Tuning a minibinder against a staphylococcal protein

The starting design is an 89-residue minibinder that lays its first helix along a mostly helical surface of a staphylococcal protein. All structures and binding outcomes here are computed predictions, with nothing measured in the lab.

Target sequence: MNLFTVYLEKIYQNTIKSSIVNCQENLNKKLHSTKQYIQYLNRKRVYIVELIEKLTLEIENKYIDLLDQYQISNIQRMENIENAELNALMKELNEAETDCARIEADLTYQNKTRITLERECDMIAQMSLVA

Starting design: SSAREARRQLEIQIRLLVGELRLGRILRRRRRAAGLSAEPTEEDRADEPALRIGSAFRSGRISTDEAIRQLRASRSPNARAIADEALSV

Predicted complex (target, then binder):
């Protein structure tokens, strides 16, 4: 083995080690960012679920108010009453449910991404131990 | 009094209407999170008959007592909770 061949082998090995370190660093950054985004989505989900429950109670209270206002004795007559506040509450509830569904779908996707990145981080960590 | 009991019955009925609304939205939210082409879960299959009980009550096809009996007999925990909450007025 001559000195030129030894020199080329050293350059090749250093290039491989540098590539592994860069890949590991990039994967760790992506994993951290993904975990932070998941935390943000979980906070939004908690807020939206609480809003949905609040709106449901407001709708119940509005139905009770309508019983008193129109002195209803037959609940089926409730459907014939036009009420702008009730309609607005129903619209807000539908929008909140749609938002909740979008957040839950994104959480599912982001958790799959997190798991993939964790596997890749484990794989690259094993490569750095061998190299 | 008779008036107080009539009021309680109407409040029970309101809670059945709100329970149907809540259950329908729970089911739709689960389906959208799973994807529109996903197979129904066991929870979905239990909850769907309970929505039909709620619709039958809302339209007047079954009485309040019938709706409560059918919801309490449902294999859906959400349906049983709706009946229990309505009776707690």
């Amino acid at each position: 083995m001559n000195l030129f061949t030894v020199y080329l082998e050293k350059i090749y090995q250093n290039t491989i080690k540098s590539s592994i370190v860069n890949c590991q660093e990039n994967l760790n950054k992506k994993l951290h960012s993904t975990k932070q985004y998941i935390q943000y989505l979980n906070r939004k989900r908690v807020y939206i679920v609480e809003l949905i429950e609040k709106l449901t109670l407001e709708i119940e209270n509005k139905y009770i108010d309508l019983l008193d206002q129109y002195q209803i004795s037959n609940i089926q007559r409730m459907e014939n009453i036009e009420n702008a506040e009730l309609n607005a509450l129903m619209k807000e509830l539908n929008e909140a449910e749609t938002d909740c569904a979008r957040i839950e779908a994104d959480l599912t996707y982001q958790n799959k991404t997190r798991i993939t990145l964790e596997r890749e981080c484990d794989m690259i960590a094993q490569m750095s131990l061998v190299a | 009094s008779s008036a107080r009991e009539a009021r309680r019955q109407l409040e029970i009925q309101i809670r059945l209407l709100v329970g149907e609304l809540r259950l329908g939205r729970i089911l739709r939210r689960r389906r959208r999170a799973a994807g529109l082409s996903a197979e129904p879960t066991e929870e979905d299959r239990a909850d769907e008959p309970a929505l039909r009980i709620g619709s039958a009550f809302r339209s007047g096809r079954i009485s309040t007592d019938e709706a409560i009996r059918q919801l309490r007999a449902s294999r859906s925990p959400n349906a049983r909770a709706i009946a229990d909450e309505a009776l707690s007025v």

In that helix, binder residues L10, I14, L17, V18 and L21 cover a largely hydrophobic patch that includes target Y63, I64, L67, I75 and M90. Binder R7, R15 and R29 form salt bridges to target D68, E60 and E97/E104, respectively. From the second helix, binder F57 makes a backbone hydrogen bond to target Q76. Each mutant is compared with the baseline, meaning the best design so far.

1. Does R58M make a stronger binder, a weaker binder, or no change? Result: A much weaker binder is predicted, so the starting design stays. Binder R58, in the second helix, rests against target E79, and with methionine there the binder cannot be placed reliably. That contact alone does not explain so large a loss.

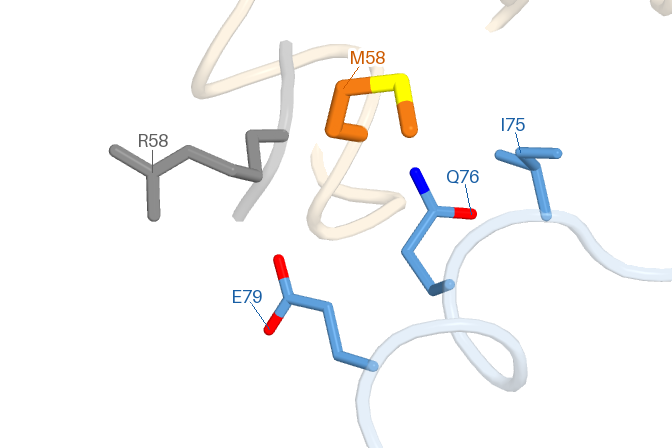
R58M laid onto the earlier pose, with the old side chain gray, the new one orange, and target I75, Q76 and E79 blue. The close-ups each come from a single predicted structure, whose polar contacts are dashed; some don't hold up in repeat predictions, and the text doesn't count them.

2. Is it true that I14V, G19Q and S88D leave binding unaffected? Result: No, predicted binding rises, and this mutant becomes the baseline. The smaller V14 keeps target Y63 and I64 but trades L67 and I75 for E60. Binder Q19 grazes target T56 and E60, while D88, in a loop, makes no lasting contact. The pose shifts: binder Q13 gains a hydrogen bond to the target I75 backbone, L17 reaches target Y63, and R22 replaces L21 against target L93. No single substitution can take the credit.

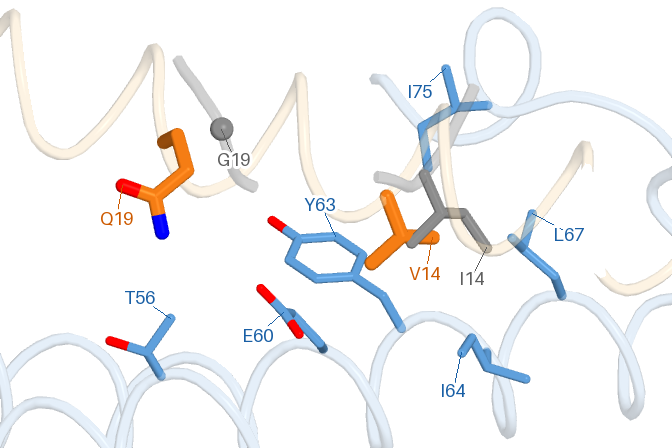
I14V and G19Q beside target T56, E60, Y63, I64, L67 and I75.

3. Are R7I, L17Y and R25T likely to harm binding? Result: Yes, the predicted harm is severe, with no dependable pose, and the baseline stands. Binder R7 and R25 pair with target D68 and E97, while L17 lies against target Y63 and I75. Removing both positive charges is a plausible cause, though the tyrosine's effect cannot be separated out.

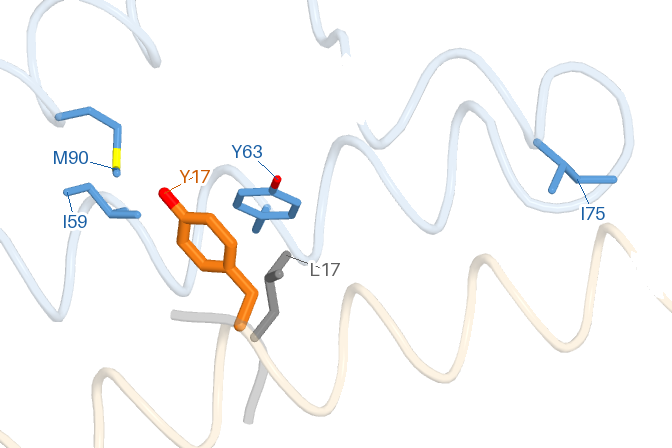
L17Y near target I59, Y63, I75 and M90.

4. What do L21Y and R29V do to affinity? Result: They lower predicted affinity sharply and are dropped. Binder L21 only brushes target Y63 and M90, and R29 lies against target E97. The mutant has no clear placement, perhaps because tyrosine needs more room or because short, neutral valine is a poor partner for glutamate.

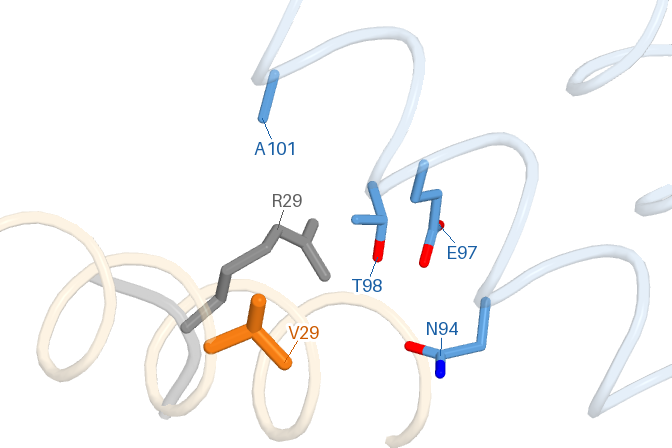
R29V laid onto the earlier pose, near target N94, E97, T98 and A101.

5. Do L17Y and R58M rate as positive, negative or null for affinity? Result: Positive, the prediction says, and both join the baseline. Binder Y17 keeps target Y63 and exchanges I75 for M78 and E79. Binder M58 settles against target I75, where arginine only skimmed Q76. Both substitutions appeared in earlier losing mutants, so context matters: methionine may suit I75 once the pose has shifted and position 17 reaches elsewhere.

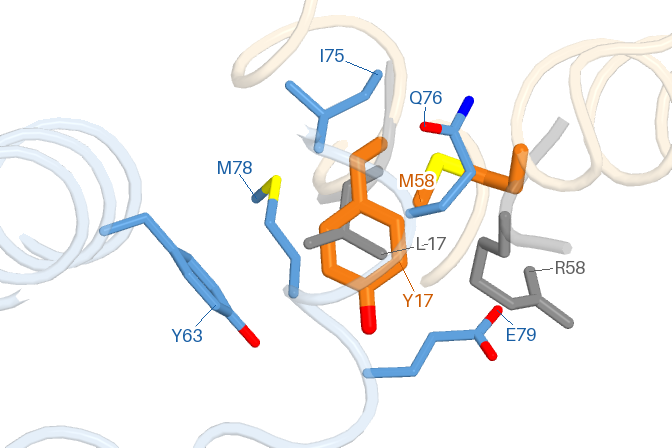
L17Y and R58M with target Y63, I75, Q76, M78 and E79.

6. How would you describe the impact of V14A, V18I and L21K? Result: Strongly negative for predicted binding, and none is kept. Binder V14 and V18 sit centrally against target E60 and Y63, with L21 just reaching target M90. No convincing pose remains. Reshaping this core, or placing a charge beside it, could spoil the hydrophobic fit.

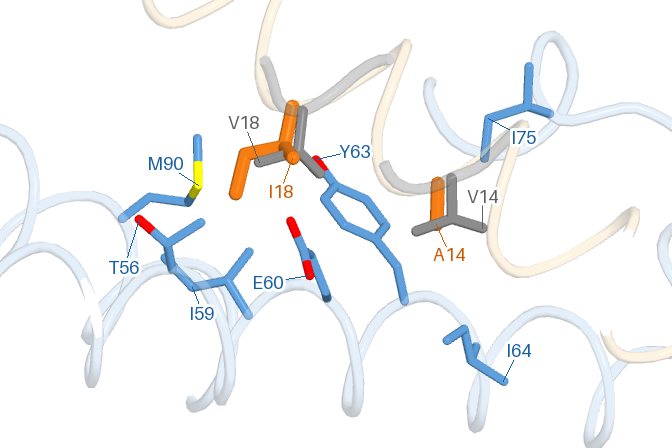
V18I and V14A among target I59, E60, Y63 and I64.

7. Which bin fits A3R with M58Y: stronger, weaker or no change? Result: Essentially no predicted change, so the baseline stays. Binder position 3 has no stable contact either way. Y58 touches target I75 and Q76 only lightly, and binder F57 loses its hydrogen bond to Q76, suggesting some tolerance at this edge.

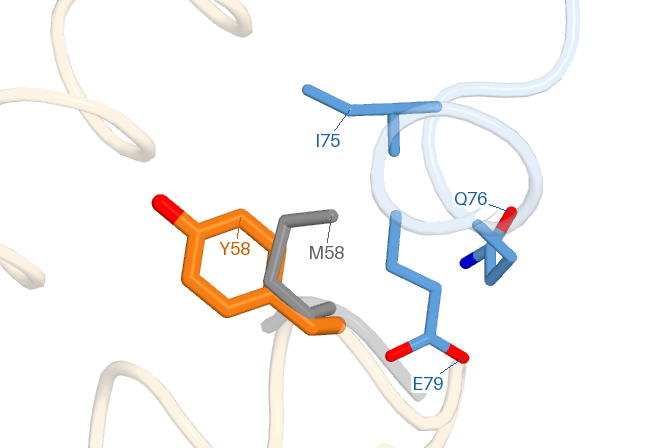
M58Y beside target I75, Q76 and E79.

8. Would R15E, F57E and S59F leave binding unaffected? Result: No, predicted binding drops steeply, and the mutant is set aside. Binder R15 contacts target E60, F57 covers target I75, and S59 grazes target Q76. The mutant finds no reliable pose. One new glutamate would face an acid and the other a hydrophobic side chain, both plausible mismatches.

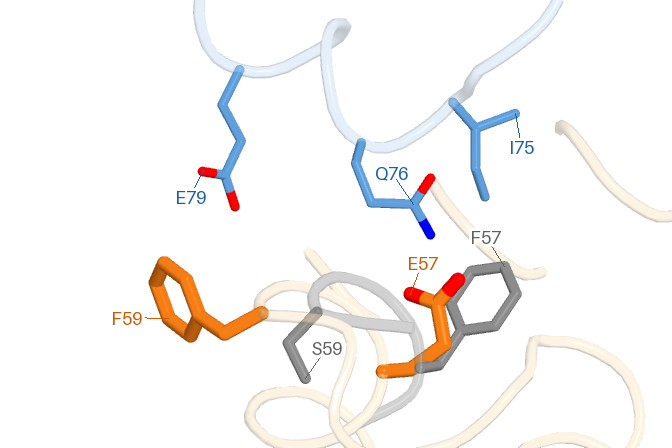
S59F and F57E laid onto the earlier pose, near target I75, Q76 and E79.

9. Are V14L and R22V likely to be harmful? Result: Yes, they are predicted to be very harmful, and the baseline holds. Binder V14 nestles among target E60, Y63, I64 and M78, while R22 lies on target L93 and pairs with E97. Crowding by leucine or the missing salt bridge could explain why no trustworthy pose emerges.

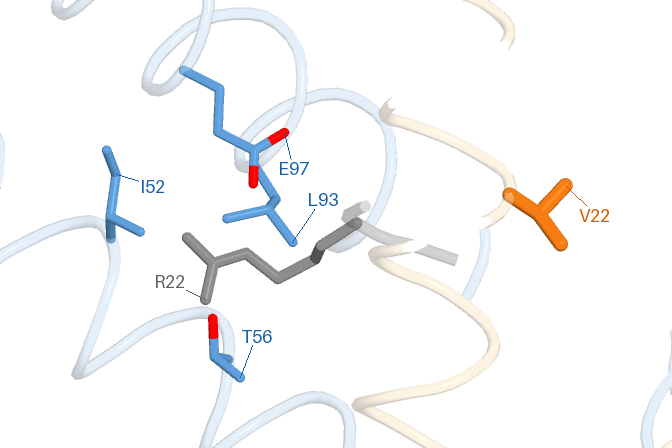
R22V laid onto the earlier pose, near target I52, T56, L93 and E97.

10. What happens to affinity with R7E and S59Q? Result: Computed affinity falls a long way, and neither is retained. Binder R7 forms a salt bridge with target D68, whereas S59 hardly meets target Q76. Turning attraction into repulsion at D68 seems the likelier reason the pose becomes uncertain.

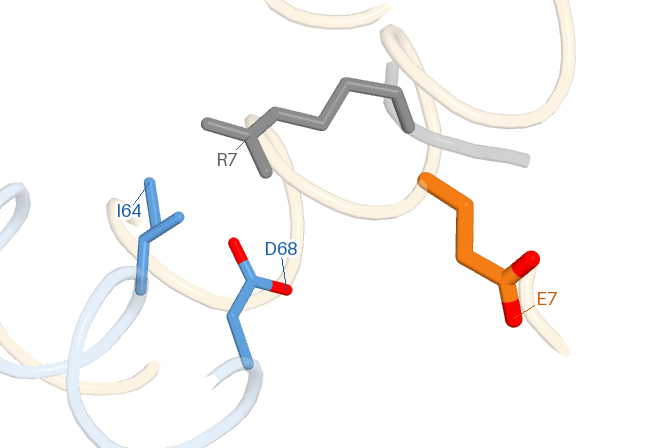
R7E laid onto the earlier pose, near target I64 and D68.

11. Is R29P positive, negative or null for affinity? Result: Heavily negative in the prediction, so arginine stays. Binder R29 leans on target E97, and the mutant cannot be placed with confidence. Proline removes the charge and lacks the backbone NH that a helix uses for hydrogen bonding, so either effect may contribute.

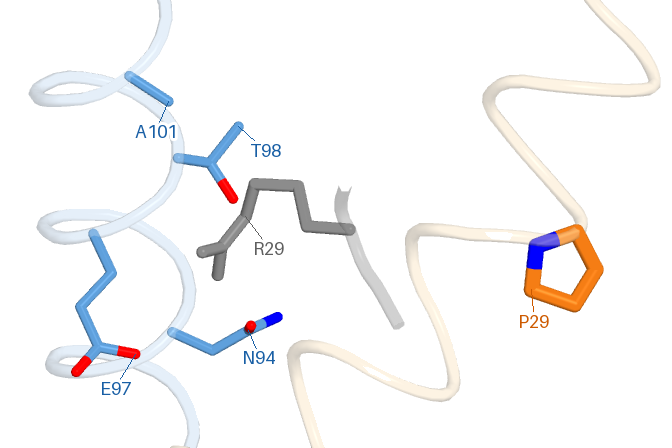
R29P laid onto the earlier pose, near target N94, E97, T98 and A101.

12. What is the impact of Q19G on binding? Result: A large loss is predicted, and glutamine stays. Binder Q19 only skims target T56 and E60, too little to explain the loss of a clear pose. Glycine may loosen the first helix, although the starting design does dock with glycine here.

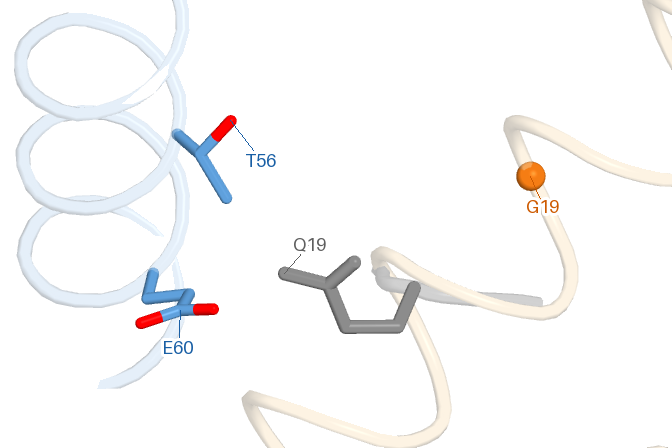
Q19G laid onto the earlier pose, near target T56 and E60.

13. Do R7W and R29L sort as stronger, weaker or no change? Result: Far weaker in modelled binding, and both are discarded. The binder's arginines meet target D68 and E97 at opposite ends of the interface. Hydrophobic replacements cannot complement those acids, which may be why no settled pose appears.

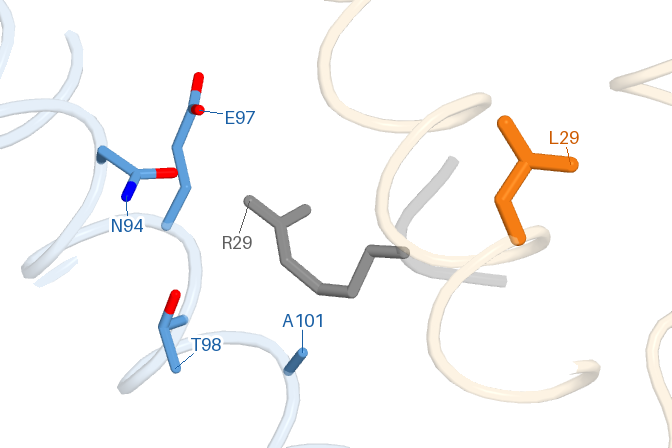
R29L laid onto the earlier pose, near target N94, E97, T98 and A101.

14. Is it true that V14K, R15Y and S59E make no difference to binding? Result: No, predicted binding plunges, and the baseline is unchanged. Lysine would bring a charge to the spot V14 fills against target Y63 and I64, and tyrosine removes the charge facing target E60. Binder S59 has only a glancing contact with target Q76. Any of these changes could contribute to the lack of a credible pose.

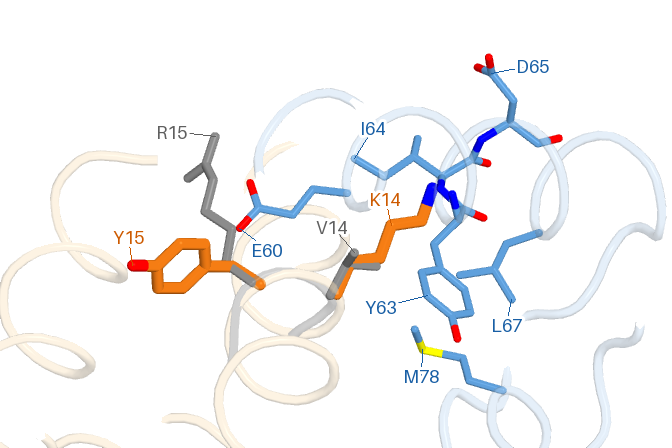
V14K and R15Y among target E60, Y63, I64, L67 and M78.

15. Is E11R likely to harm binding? Result: No, it is predicted to help, and it enters the baseline. Binder position 11, in the first helix, touches target I64 before and after, so the contacts do not explain the gain. Swapping a negative charge for a positive one may suit a target helix carrying E60 and D68.

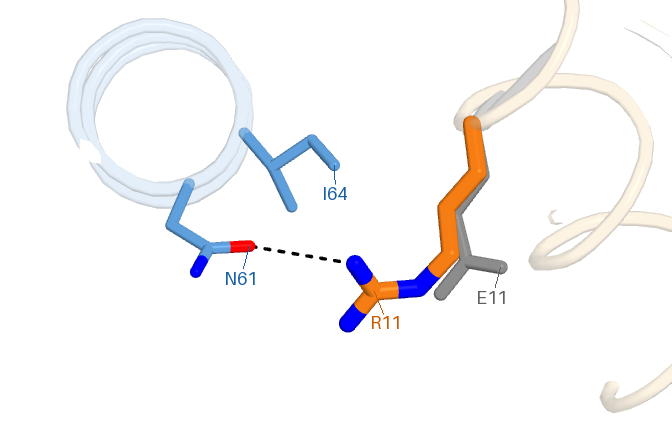
E11R beside target N61 and I64.

16. What do I26A and L36G do to affinity? Result: They raise predicted affinity, and both carry forward. Neither binder position, 26 in the first helix or 36 in a loop, holds a contact before or after. Elsewhere, binder L10 and Q13 gain target N74, and Q13 recovers its hydrogen bond to the I75 backbone, lost in mutant 5. Binder V14 and Y17 release target M78. The benefit is presumably indirect.

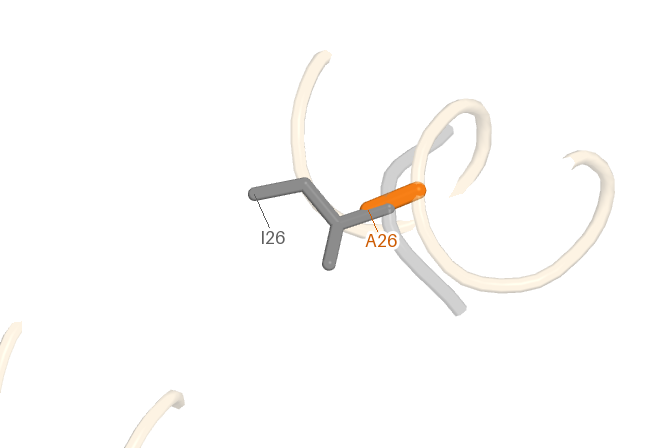
I26A, with no target residue close enough to draw.

17. How do L10R and Q13A rate for affinity: positive, negative or null? Result: About null by the prediction, so the baseline stays. Binder R10 keeps target I64 and L67, pairs with D68 and hydrogen-bonds to the I72 backbone. A13 still touches target I75 but loses the hydrogen bond, and binder R7 gives up D68. Gains and losses seem to cancel, with one arginine standing in for another.

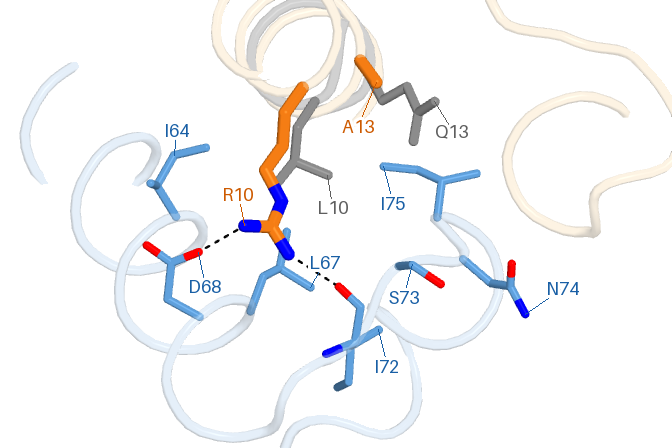
L10R and Q13A with target I64, L67, D68, I72, N74 and I75.

18. How would you describe the effect of R22Y? Result: Strongly negative for computed binding, so R22 remains. The binder's arginine lies along target L93 and forms a salt bridge with E97. Tyrosine instead meets target I59, Y63 and M90 in a different pose, suggesting that arginine helps hold the helix in register.

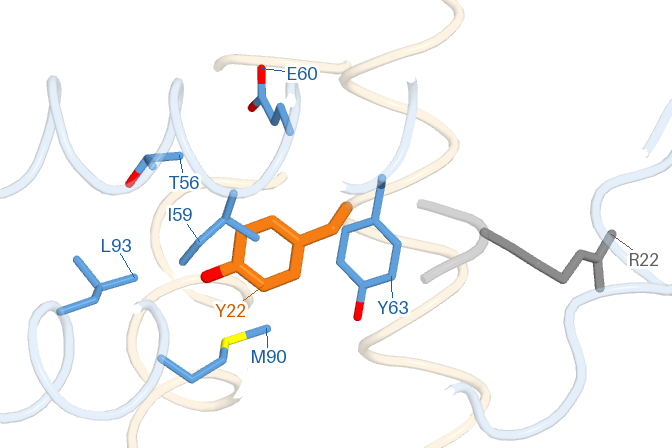
R22Y with the old binder laid onto the new pose, near target I59, Y63, M90 and L93.

19. Do V18A, Q19N and R22E give a stronger binder, a weaker one, or no change? Result: A far weaker one is predicted, with no reliable pose, and the baseline stands. Binder V18 contacts target I59 and Y63, Q19 brushes target T56 and E60, and R22 pairs with target E97. Reduced packing and repulsion from E97 are both reasonable suspects.

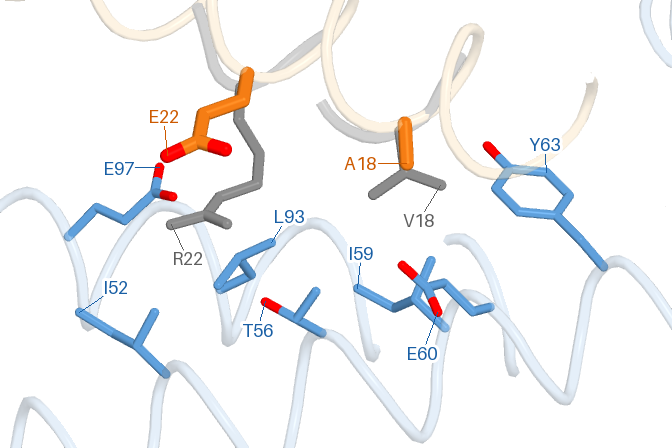
R22E and V18A near target I59, Y63, L93 and E97.

The best design overall is mutant 16, predicted to bind far better than the start and with a confidently modelled interface. It carries E11R, I14V, L17Y, G19Q, I26A, L36G, R58M and S88D.

Final design: SSAREARRQLRIQVRLYVQELRLGRALRRRRRAAGGSAEPTEEDRADEPALRIGSAFMSGRISTDEAIRQLRASRSPNARAIADEALDV

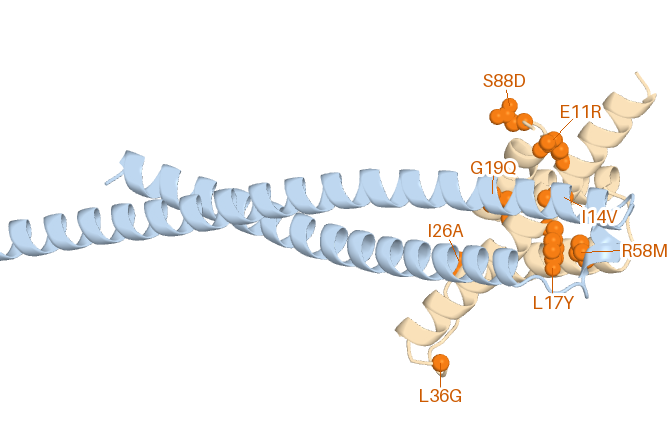
The final complex, with the target pale blue, the binder pale orange, and side chains that differ from the start as orange spheres.

The predictions favor a helix with a hydrophobic center and positive charges around it. Binder L10, V14, Y17 and V18 cover target I59, Y63, I64, L67 and I75, with compact valines in the middle, while F57 and M58 close over I75 from the second helix. Y17 and M58 are supported as a pair, and tyrosine is also tolerated at 58.

Around that center, the predictions favor arginine at binder positions 7, 15, 22 and 29, facing target D68, E60 and E97, and also at 11. Binder Q13 and R25 add hydrogen bonds to the target backbone, and glutamine is preferred to glycine at 19. They argue against proline at 29 and tyrosine at 22. On the less direct evidence of combined substitutions, they also argue against resizing the central valines, putting charges in the hydrophobic patch, or facing the target's acids with acidic or hydrophobic side chains in place of arginine.